The target was PocR, the Pdu/cob regulatory protein of Enterobacteriaceae, or possibly one domain of it: MTVKMKKALRYIDAHLSDDLRLEDVASHVYLSPYYFSKLFKKYQGIGFNAWVNRQRMVSARELLCHSGWSIASIARNLGFSQTSYFCKVFRQTYQITPQAYRQQINESSRPPSI

The starting binder was a nanobody of 119 residues: QLQLVESGGGLVQPGGSLRLSCEASGFIFGSERNYWYRQAPGKQRELVANIRETGSKAYADSVKGRFTISRDNAKNTVYLQMNSLRPEDTAIYYCAKGLKDILGLELYWGKGTPVTVSS

A model of the two together, with the target as the first chain:
Amino acid sequence: MTVKMKKALRYIDAHLSDDLRLEDVASHVYLSPYYFSKLFKKYQGIGFNAWVNRQRMVSARELLCHSGWSIASIARNLGFSQTSYFCKVFRQTYQITPQAYRQQINESSRPPSI
Amino acid sequence: QLQLVESGGGLVQPGGSLRLSCEASGFIFGSERNYWYRQAPGKQRELVANIRETGSKAYADSVKGRFTISRDNAKNTVYLQMNSLRPEDTAIYYCAKGLKDILGLELYWGKGTPVTVSS
Repeated sequence: MTVKMKKALRYIDAHLSDDLRLEDVASHVYLSPYYFSKLFKKYQGIGFNAWVNRQRMVSARELLCHSGWSIASIARNLGFSQTSYFCKVFRQTYQITPQAYRQQINESSRPPSI
Repeated sequence: QLQLVESGGGLVQPGGSLRLSCEASGFIFGSERNYWYRQAPGKQRELVANIRETGSKAYADSVKGRFTISRDNAKNTVYLQMNSLRPEDTAIYYCAKGLKDILGLELYWGKGTPVTVSS
């Protein structure tokens, strides 16, 4: 993995809560958006937007487990402008709605302090 | 021995500021998630903010724009800067640390530091 790709991945992880655009990351590592997009898919195996959504879904499960925040609040904290899109991506990723996932966790474990 | 020690709480007037600190000792460093919770009298403990290893941050709606979580890895310390404090922010504040990435992980808890916001 190249130094530029490692730098890009660190930048993405630090900005998951922002309006994170491919062009911004490409600029951060001094590459054109077109070249960065091809390089990213080559090294990561999937496109930039799909990868960002995947990382955001990891964080979504953690917040569902460890917070009592509304689904809308979680979506906003993870850079989703529309809660419905967040729910769609979550359901596509994990085959369960965010609310149902939280309900399962609460029923099978102690209050959020676990 | 693993310890989380909160400090920086106290009595403050509405509109004031406090900076809470959470110093960790005895932990294997680098990868953990850090959390600030609070518990007001008669209420359940609630997540206020967290910061991931990567620096990504999340906040409860009730504190967004007023509170800032940060971390100094060299000092093994997590901070909560609390600005524009309101009486409803009165609570015992706890730091917590998650040691694994997999959901369902235990949290290690500090003993808490009280914050009172009143005139």

Residues are numbered sequentially along each chain, not by an antibody scheme. No experiments stand behind the structures or binding outcomes described here; all are predictions.

The site was largely helical. Binder R33 and R52 formed salt bridges with target E62, while binder Y35, Y37 and L107 gathered around target H66. Binder L47, A58 and A60 lay against target W69, a loop residue, and binder T54 reached target D13. Each mutant was compared with the parent sequence, meaning the best design up to that point.

## Mutant 1: T54S

With T54S in CDR2, predicted affinity fell. The threonine had rested against target D13 and hydrogen-bonded to its backbone. Serine keeps the hydroxyl but lacks the methyl group, which may have helped position that bond, although the mutant could not be placed reliably enough to tell. The starting design remained the parent sequence.

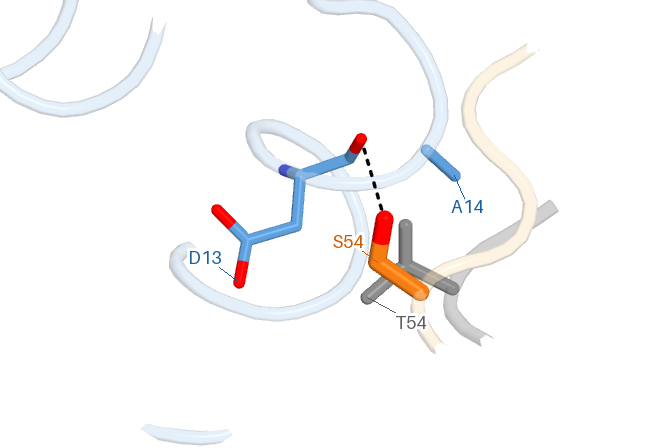
T54S beside target D13 and A14, with the old side chain gray, the new one orange and target residues blue. Throughout, dashed lines are the polar contacts of just the one model drawn; the text counts only contacts that most of the models share.

## Mutant 2: L107Y

Predicted affinity after L107Y in CDR3 was greatly reduced. Leucine had packed against target H66, whereas the mutant had no trustworthy bound structure. A longer, more rigid side chain with a polar tip may have fitted poorly there. L107 stayed.

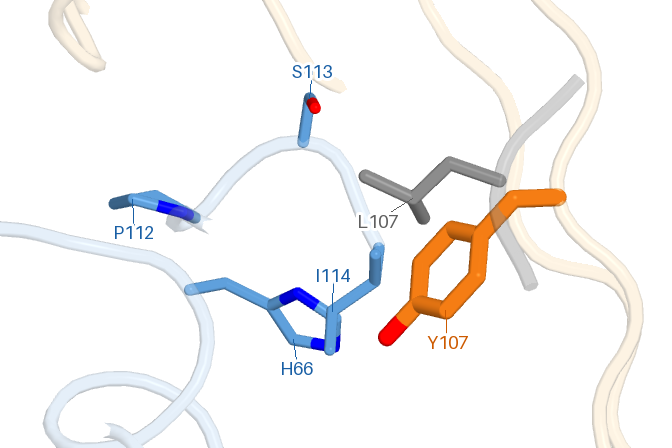
L107Y laid onto the earlier design's pose, with target H66, P112, S113 and I114.

## Mutant 3: S56Y

Between the parent sequence and the S56Y mutant, the better predicted binder was the mutant. This CDR2 serine had only grazed target D13, A14 and L16. Tyrosine packed against target L16 and L78 and hydrogen-bonded to the backbone of target N77. Its ring probably covered nonpolar surface that serine could not reach, with the hydroxyl anchoring the far end. S56Y was carried forward.

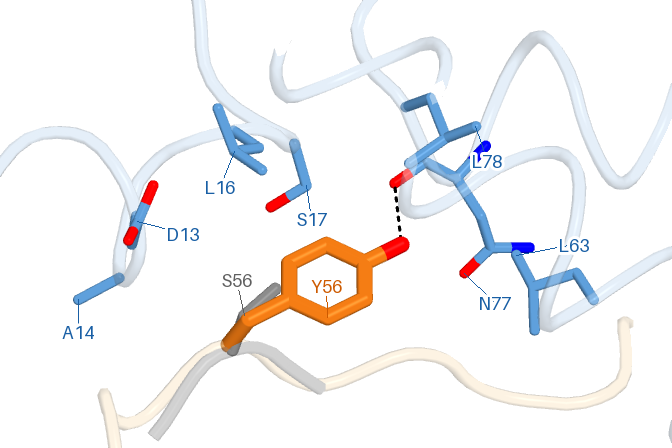
S56Y among target residues including L16, N77 and L78.

## Mutant 4: Y56I

As for Y56I, the binder was predicted to end up binding far worse. No dependable model emerged to show what replaced tyrosine's contacts with target L16, N77 and L78. Isoleucine is nonpolar but shorter, branched and without a hydroxyl, which suggests that hydrophobicity alone was not enough. Y56 was kept.

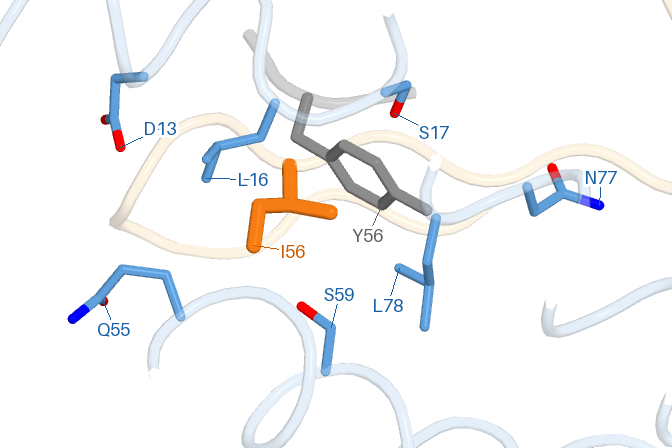
Y56I with nearby target residues including L16, S17, N77 and L78.

## Mutant 5: R33T

Once R33T was introduced in CDR1, the modelled interaction strengthened. Arginine's packing and salt bridge with target E62 gave way to a hydrogen bond from threonine. Elsewhere, binder Y56 gained packing against target S59, while hydrogen bonds were lost from binder Y35 and N50 to target E62 and from binder R52 to target S59.

These exchanges do not clearly explain the gain. With binder R52 already paired to target E62, a compact polar residue may have suited this spot better than another long, flexible cation. R33T joined the parent sequence.

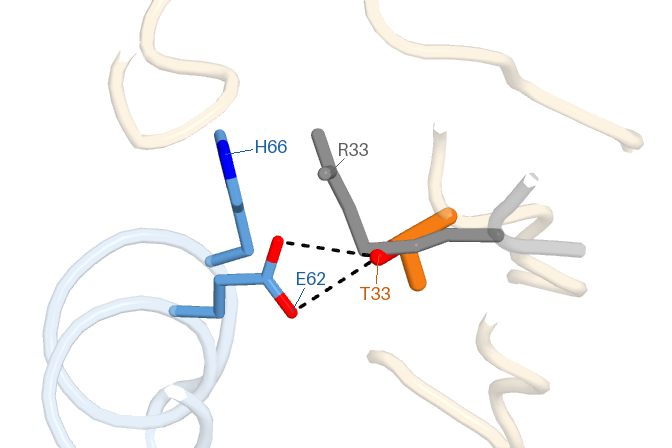
R33T beside target E62 and H66.

## Mutant 6: T54F

With T54F, computed affinity dropped. Phenylalanine lay against target D13 as threonine had, and binder R52 regained its hydrogen bond to target S59. A bulky nonpolar ring was plausibly a poor neighbour for aspartate, whose charge favors water or polar partners. The mutation was not retained.

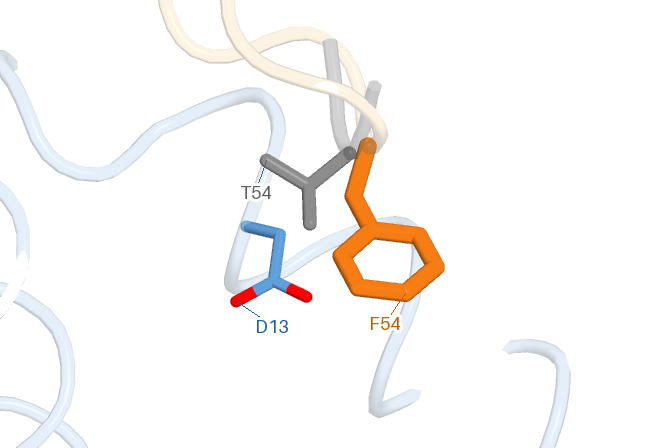
T54F next to target D13.

## Mutant 7: T54S

Predicted affinity after T54S, now in a parent sequence carrying Y56 and T33, was about unchanged. Serine preserved the packing against target D13, though binder G104 lost its backbone hydrogen bond to target H66.

Here T54 had no hydrogen bond to the target to lose, which might explain the difference from the first mutant. The same mutation can behave differently in a new background. T54 stayed.

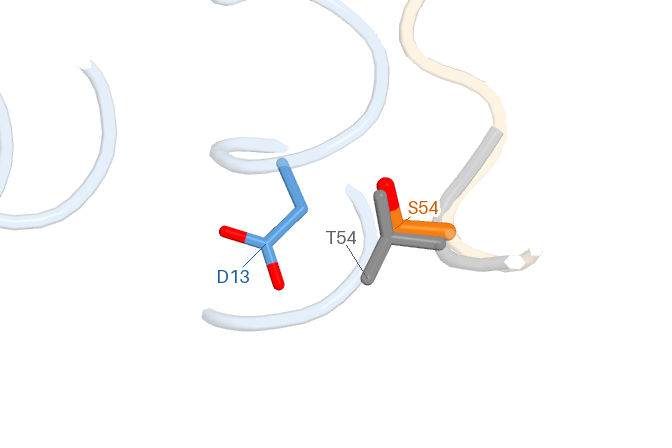
T54S alongside target D13.

## Mutant 8: Y56R

Of the parent sequence and the Y56R mutant, the parent was by far the better predicted binder and was kept. Tyrosine had contacted target L16, S17, S59 and L78 and bonded to the backbone of target N77. The mutant's placement was uncertain, but a charged group would probably be ill suited to lying against those leucines.

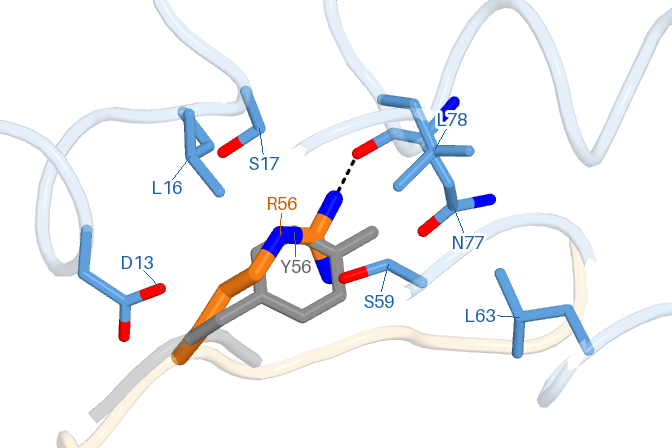
Y56R among target residues including L16, S17, S59 and L78.

## Mutant 9: R52H

As for R52H in CDR2, the binder came out far worse in predicted binding. Histidine settled against target V58 and S59, and the salt bridge to target E62 disappeared. Being shorter and mostly uncharged at neutral pH, histidine probably could not replace that pairing, which may have mattered especially with binder R33 gone. R52 was retained.

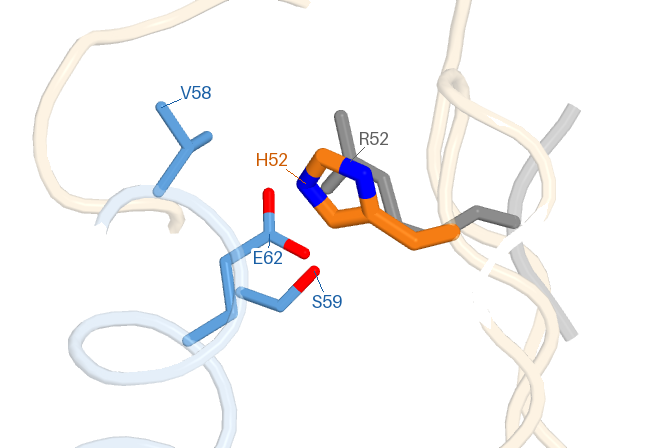
R52H with target V58, S59 and E62.

## Mutant 10: N50F

Once N50F was introduced in CDR2, the predicted interaction weakened. Asparagine had scarcely reached target L63, and phenylalanine packed against it. That apparently favorable contact does not explain the loss, though the ring may have crowded its neighbours. The parent sequence kept N50.

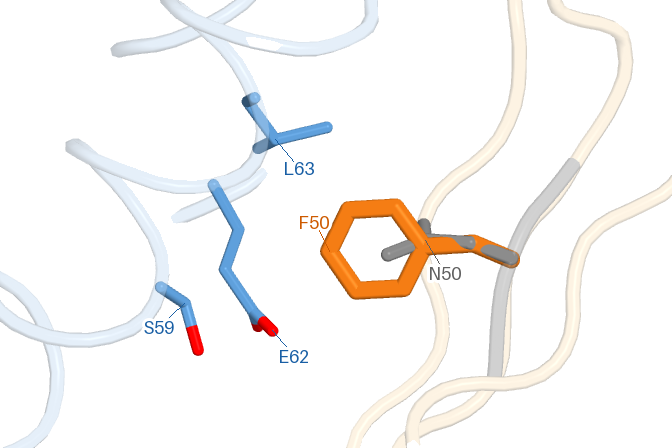
N50F near target S59, E62 and L63.

## Mutant 11: T54K

With T54K, predicted affinity fell sharply. Lysine kept the packing against target D13 and added a salt bridge to it, so the contacts alone do not account for the result. A salt bridge need not repay the cost of immobilizing a flexible side chain and stripping water from both charges. T54 remained.

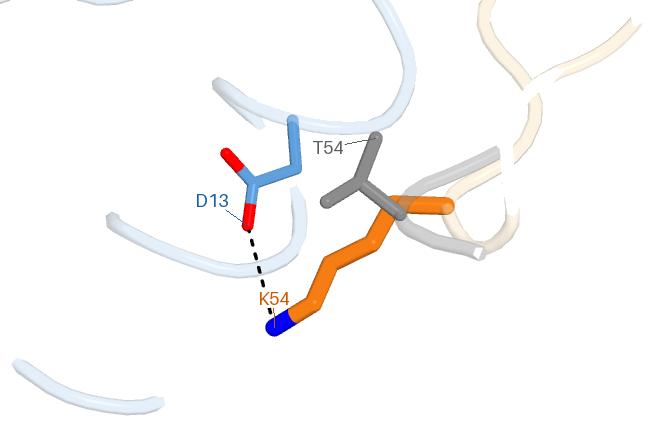
T54K beside target D13.

## Mutant 12: G104S

Computed affinity after G104S in CDR3 was improved. Glycine's backbone had hydrogen-bonded to target H66, which serine only brushed. However, binder I102 now packed against target V58 and E62, and binder Y35 recovered its hydrogen bond to target E62, while binder Y56 lost its packing against target S59.

Serine allows fewer backbone conformations than glycine, so the benefit may have been indirect, through a loop shape that presented its neighbours better. G104S was carried forward.

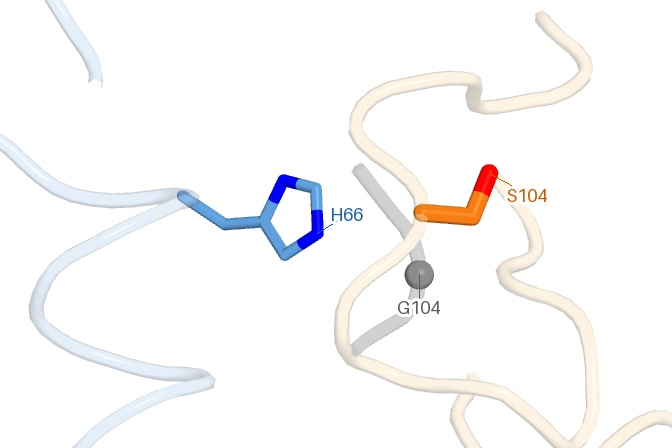
G104S next to target H66.

## Mutant 13: A58M

Between the parent sequence and A58M, the prediction strongly favored the parent. This CDR2 alanine had nestled against target L63, W69 and N77. Methionine yielded no reliable bound arrangement, perhaps because a space that fitted a methyl group could not take a long side chain. A58 stayed.

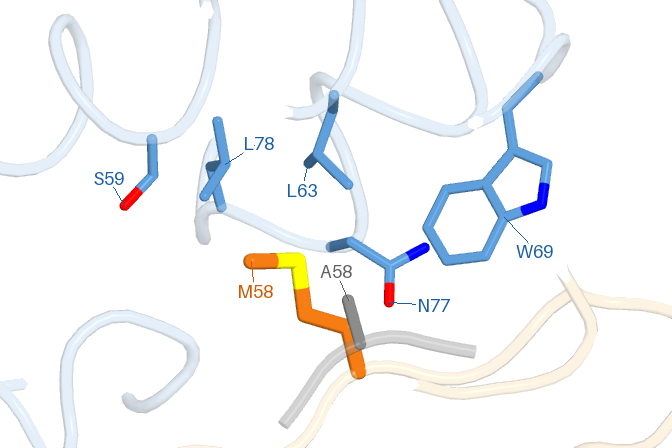
A58M among target residues including L63, W69 and N77.

## Mutant 14: Y56R

As for Y56R, repeated with S104 present, predicted binding again ended up far worse. Arginine formed a salt bridge with target D13, hydrogen-bonded to its backbone and to target S59, and still touched target L16. Binder T54 also gained a hydrogen bond to target D13.

Gone were tyrosine's contacts with target S17, N77 and L78, along with the packing of binder I102 against target V58. The new polar contacts apparently could not compensate, and Y56 was kept.

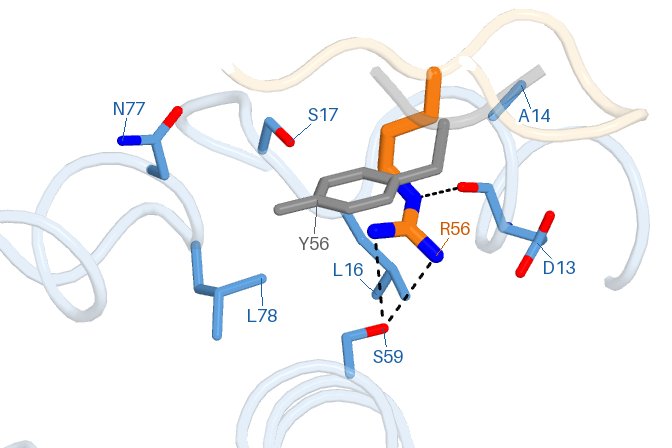
Y56R with target residues including D13, L16, S59 and N77.

## Mutant 15: Y35H

Once Y35H was introduced in CDR1, the modelled interaction remained about as strong. Histidine maintained the packing against target H66 but gave up tyrosine's packing and hydrogen bond with target E62. This suggested that a ring against the target histidine was the more important feature. The parent sequence retained Y35.

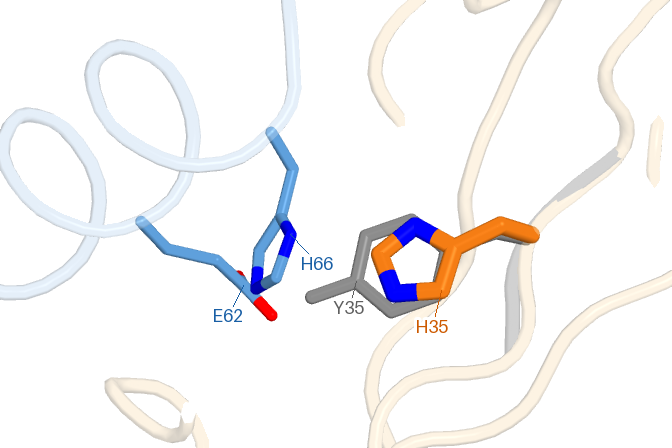
Y35H beside target E62 and H66.

## Mutant 16: T54H

T54H was predicted to be strongly affinity-reducing. Histidine lay against target R10 and D13 but lacked threonine's hydrogen bond to the backbone of D13. Like phenylalanine and lysine, it may simply have been too large for this position. The mutation was dropped.

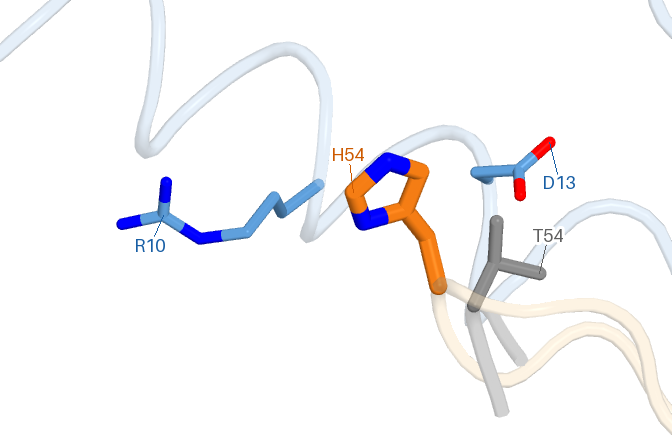
T54H with target R10 and D13.

## Mutant 17: Y56N

With Y56N, expected affinity fell steeply. Asparagine touched target L16 and hydrogen-bonded to target S17, and binder R52 gained packing against target S59. The contacts with target L78 and the backbone of target N77 were lost, probably because the short amide could not span the same distance. Y56 remained.

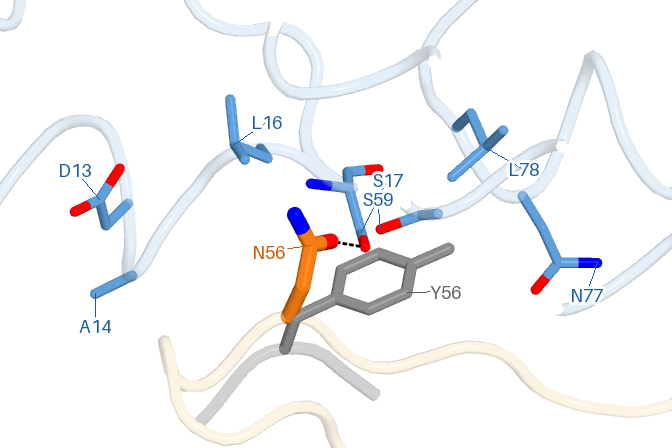
Y56N near target residues including L16, S17, N77 and L78.

## Mutant 18: Y59G

Predicted affinity after Y59G in CDR2 was reduced. Both residues hydrogen-bonded to target N77 through their own backbone, so direct contacts offered no explanation. Glycine may have loosened this stretch of the nanobody or removed support within its fold. Y59 was kept.

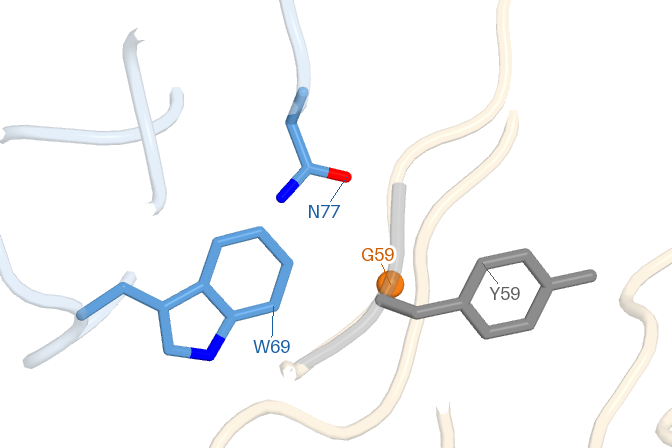
Y59G beside target W69 and N77.

## Mutant 19: Y35A

Of the parent sequence and the Y35A mutant, the parent was predicted to bind far better. Tyrosine had engaged target E62 and H66, whereas alanine made no lasting contact with the target. Since histidine had been tolerated here, losing the ring against target H66 was the likelier cause. Y35 stayed.

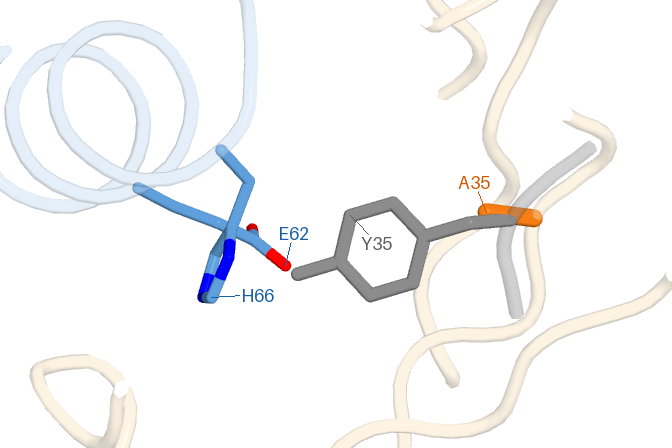
Y35A with target E62 and H66.

## The final design and what the target favors

The best design of the series carried S56Y, R33T and G104S. It had a confidently modelled interface and was predicted to bind far better than the starting nanobody.

Its sequence was: QLQLVESGGGLVQPGGSLRLSCEASGFIFGSETNYWYRQAPGKQRELVANIRETGYKAYADSVKGRFTISRDNAKNTVYLQMNSLRPEDTAIYYCAKGLKDILSLELYWGKGTPVTVSS

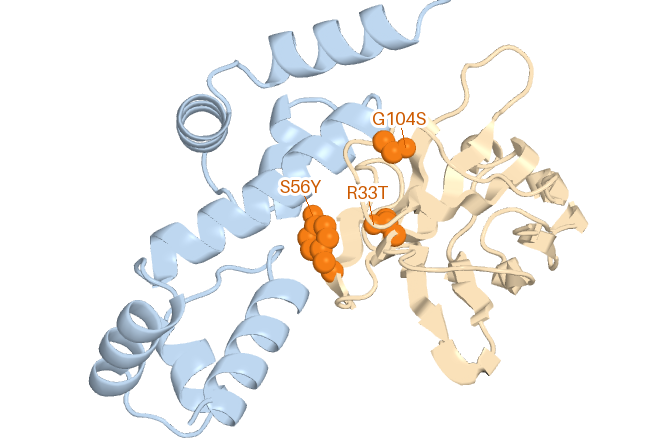
The whole final complex, with the target pale blue, the binder pale orange and the side chains from R33T, S56Y and G104S as orange spheres.

In CDR2, the predictions favor a tyrosine at binder position 56, long enough to cover target L16 and L78 while bonding to the backbone of target N77. They favor arginine at binder position 52 to pair with target E62, accompanied by threonine at CDR1 position 33. Around target H66, they prefer a ring at binder position 35, either tyrosine or histidine, and leucine over tyrosine at 107.

Small side chains are favored at binder position 54, where threonine was the most dependable partner for target D13, and at 58, where alanine fitted against target L63 and W69. Binder S104 and Y59 are preferred over glycine, possibly for backbone support. The binder's framework residues Y37, L47, A60 and D61 and its CDR3 residues I102, L103 and L105 completed the interface, but their preferences were not tested.

The predictions argue against adding bulk at binder positions 50, 54, 58 and 107, removing the ring at 35 or 56, or giving up the charge at 52. They also discourage reaching for target D13 with a long cation, since salt bridges from binder positions 54 and 56 both came with much weaker predicted binding.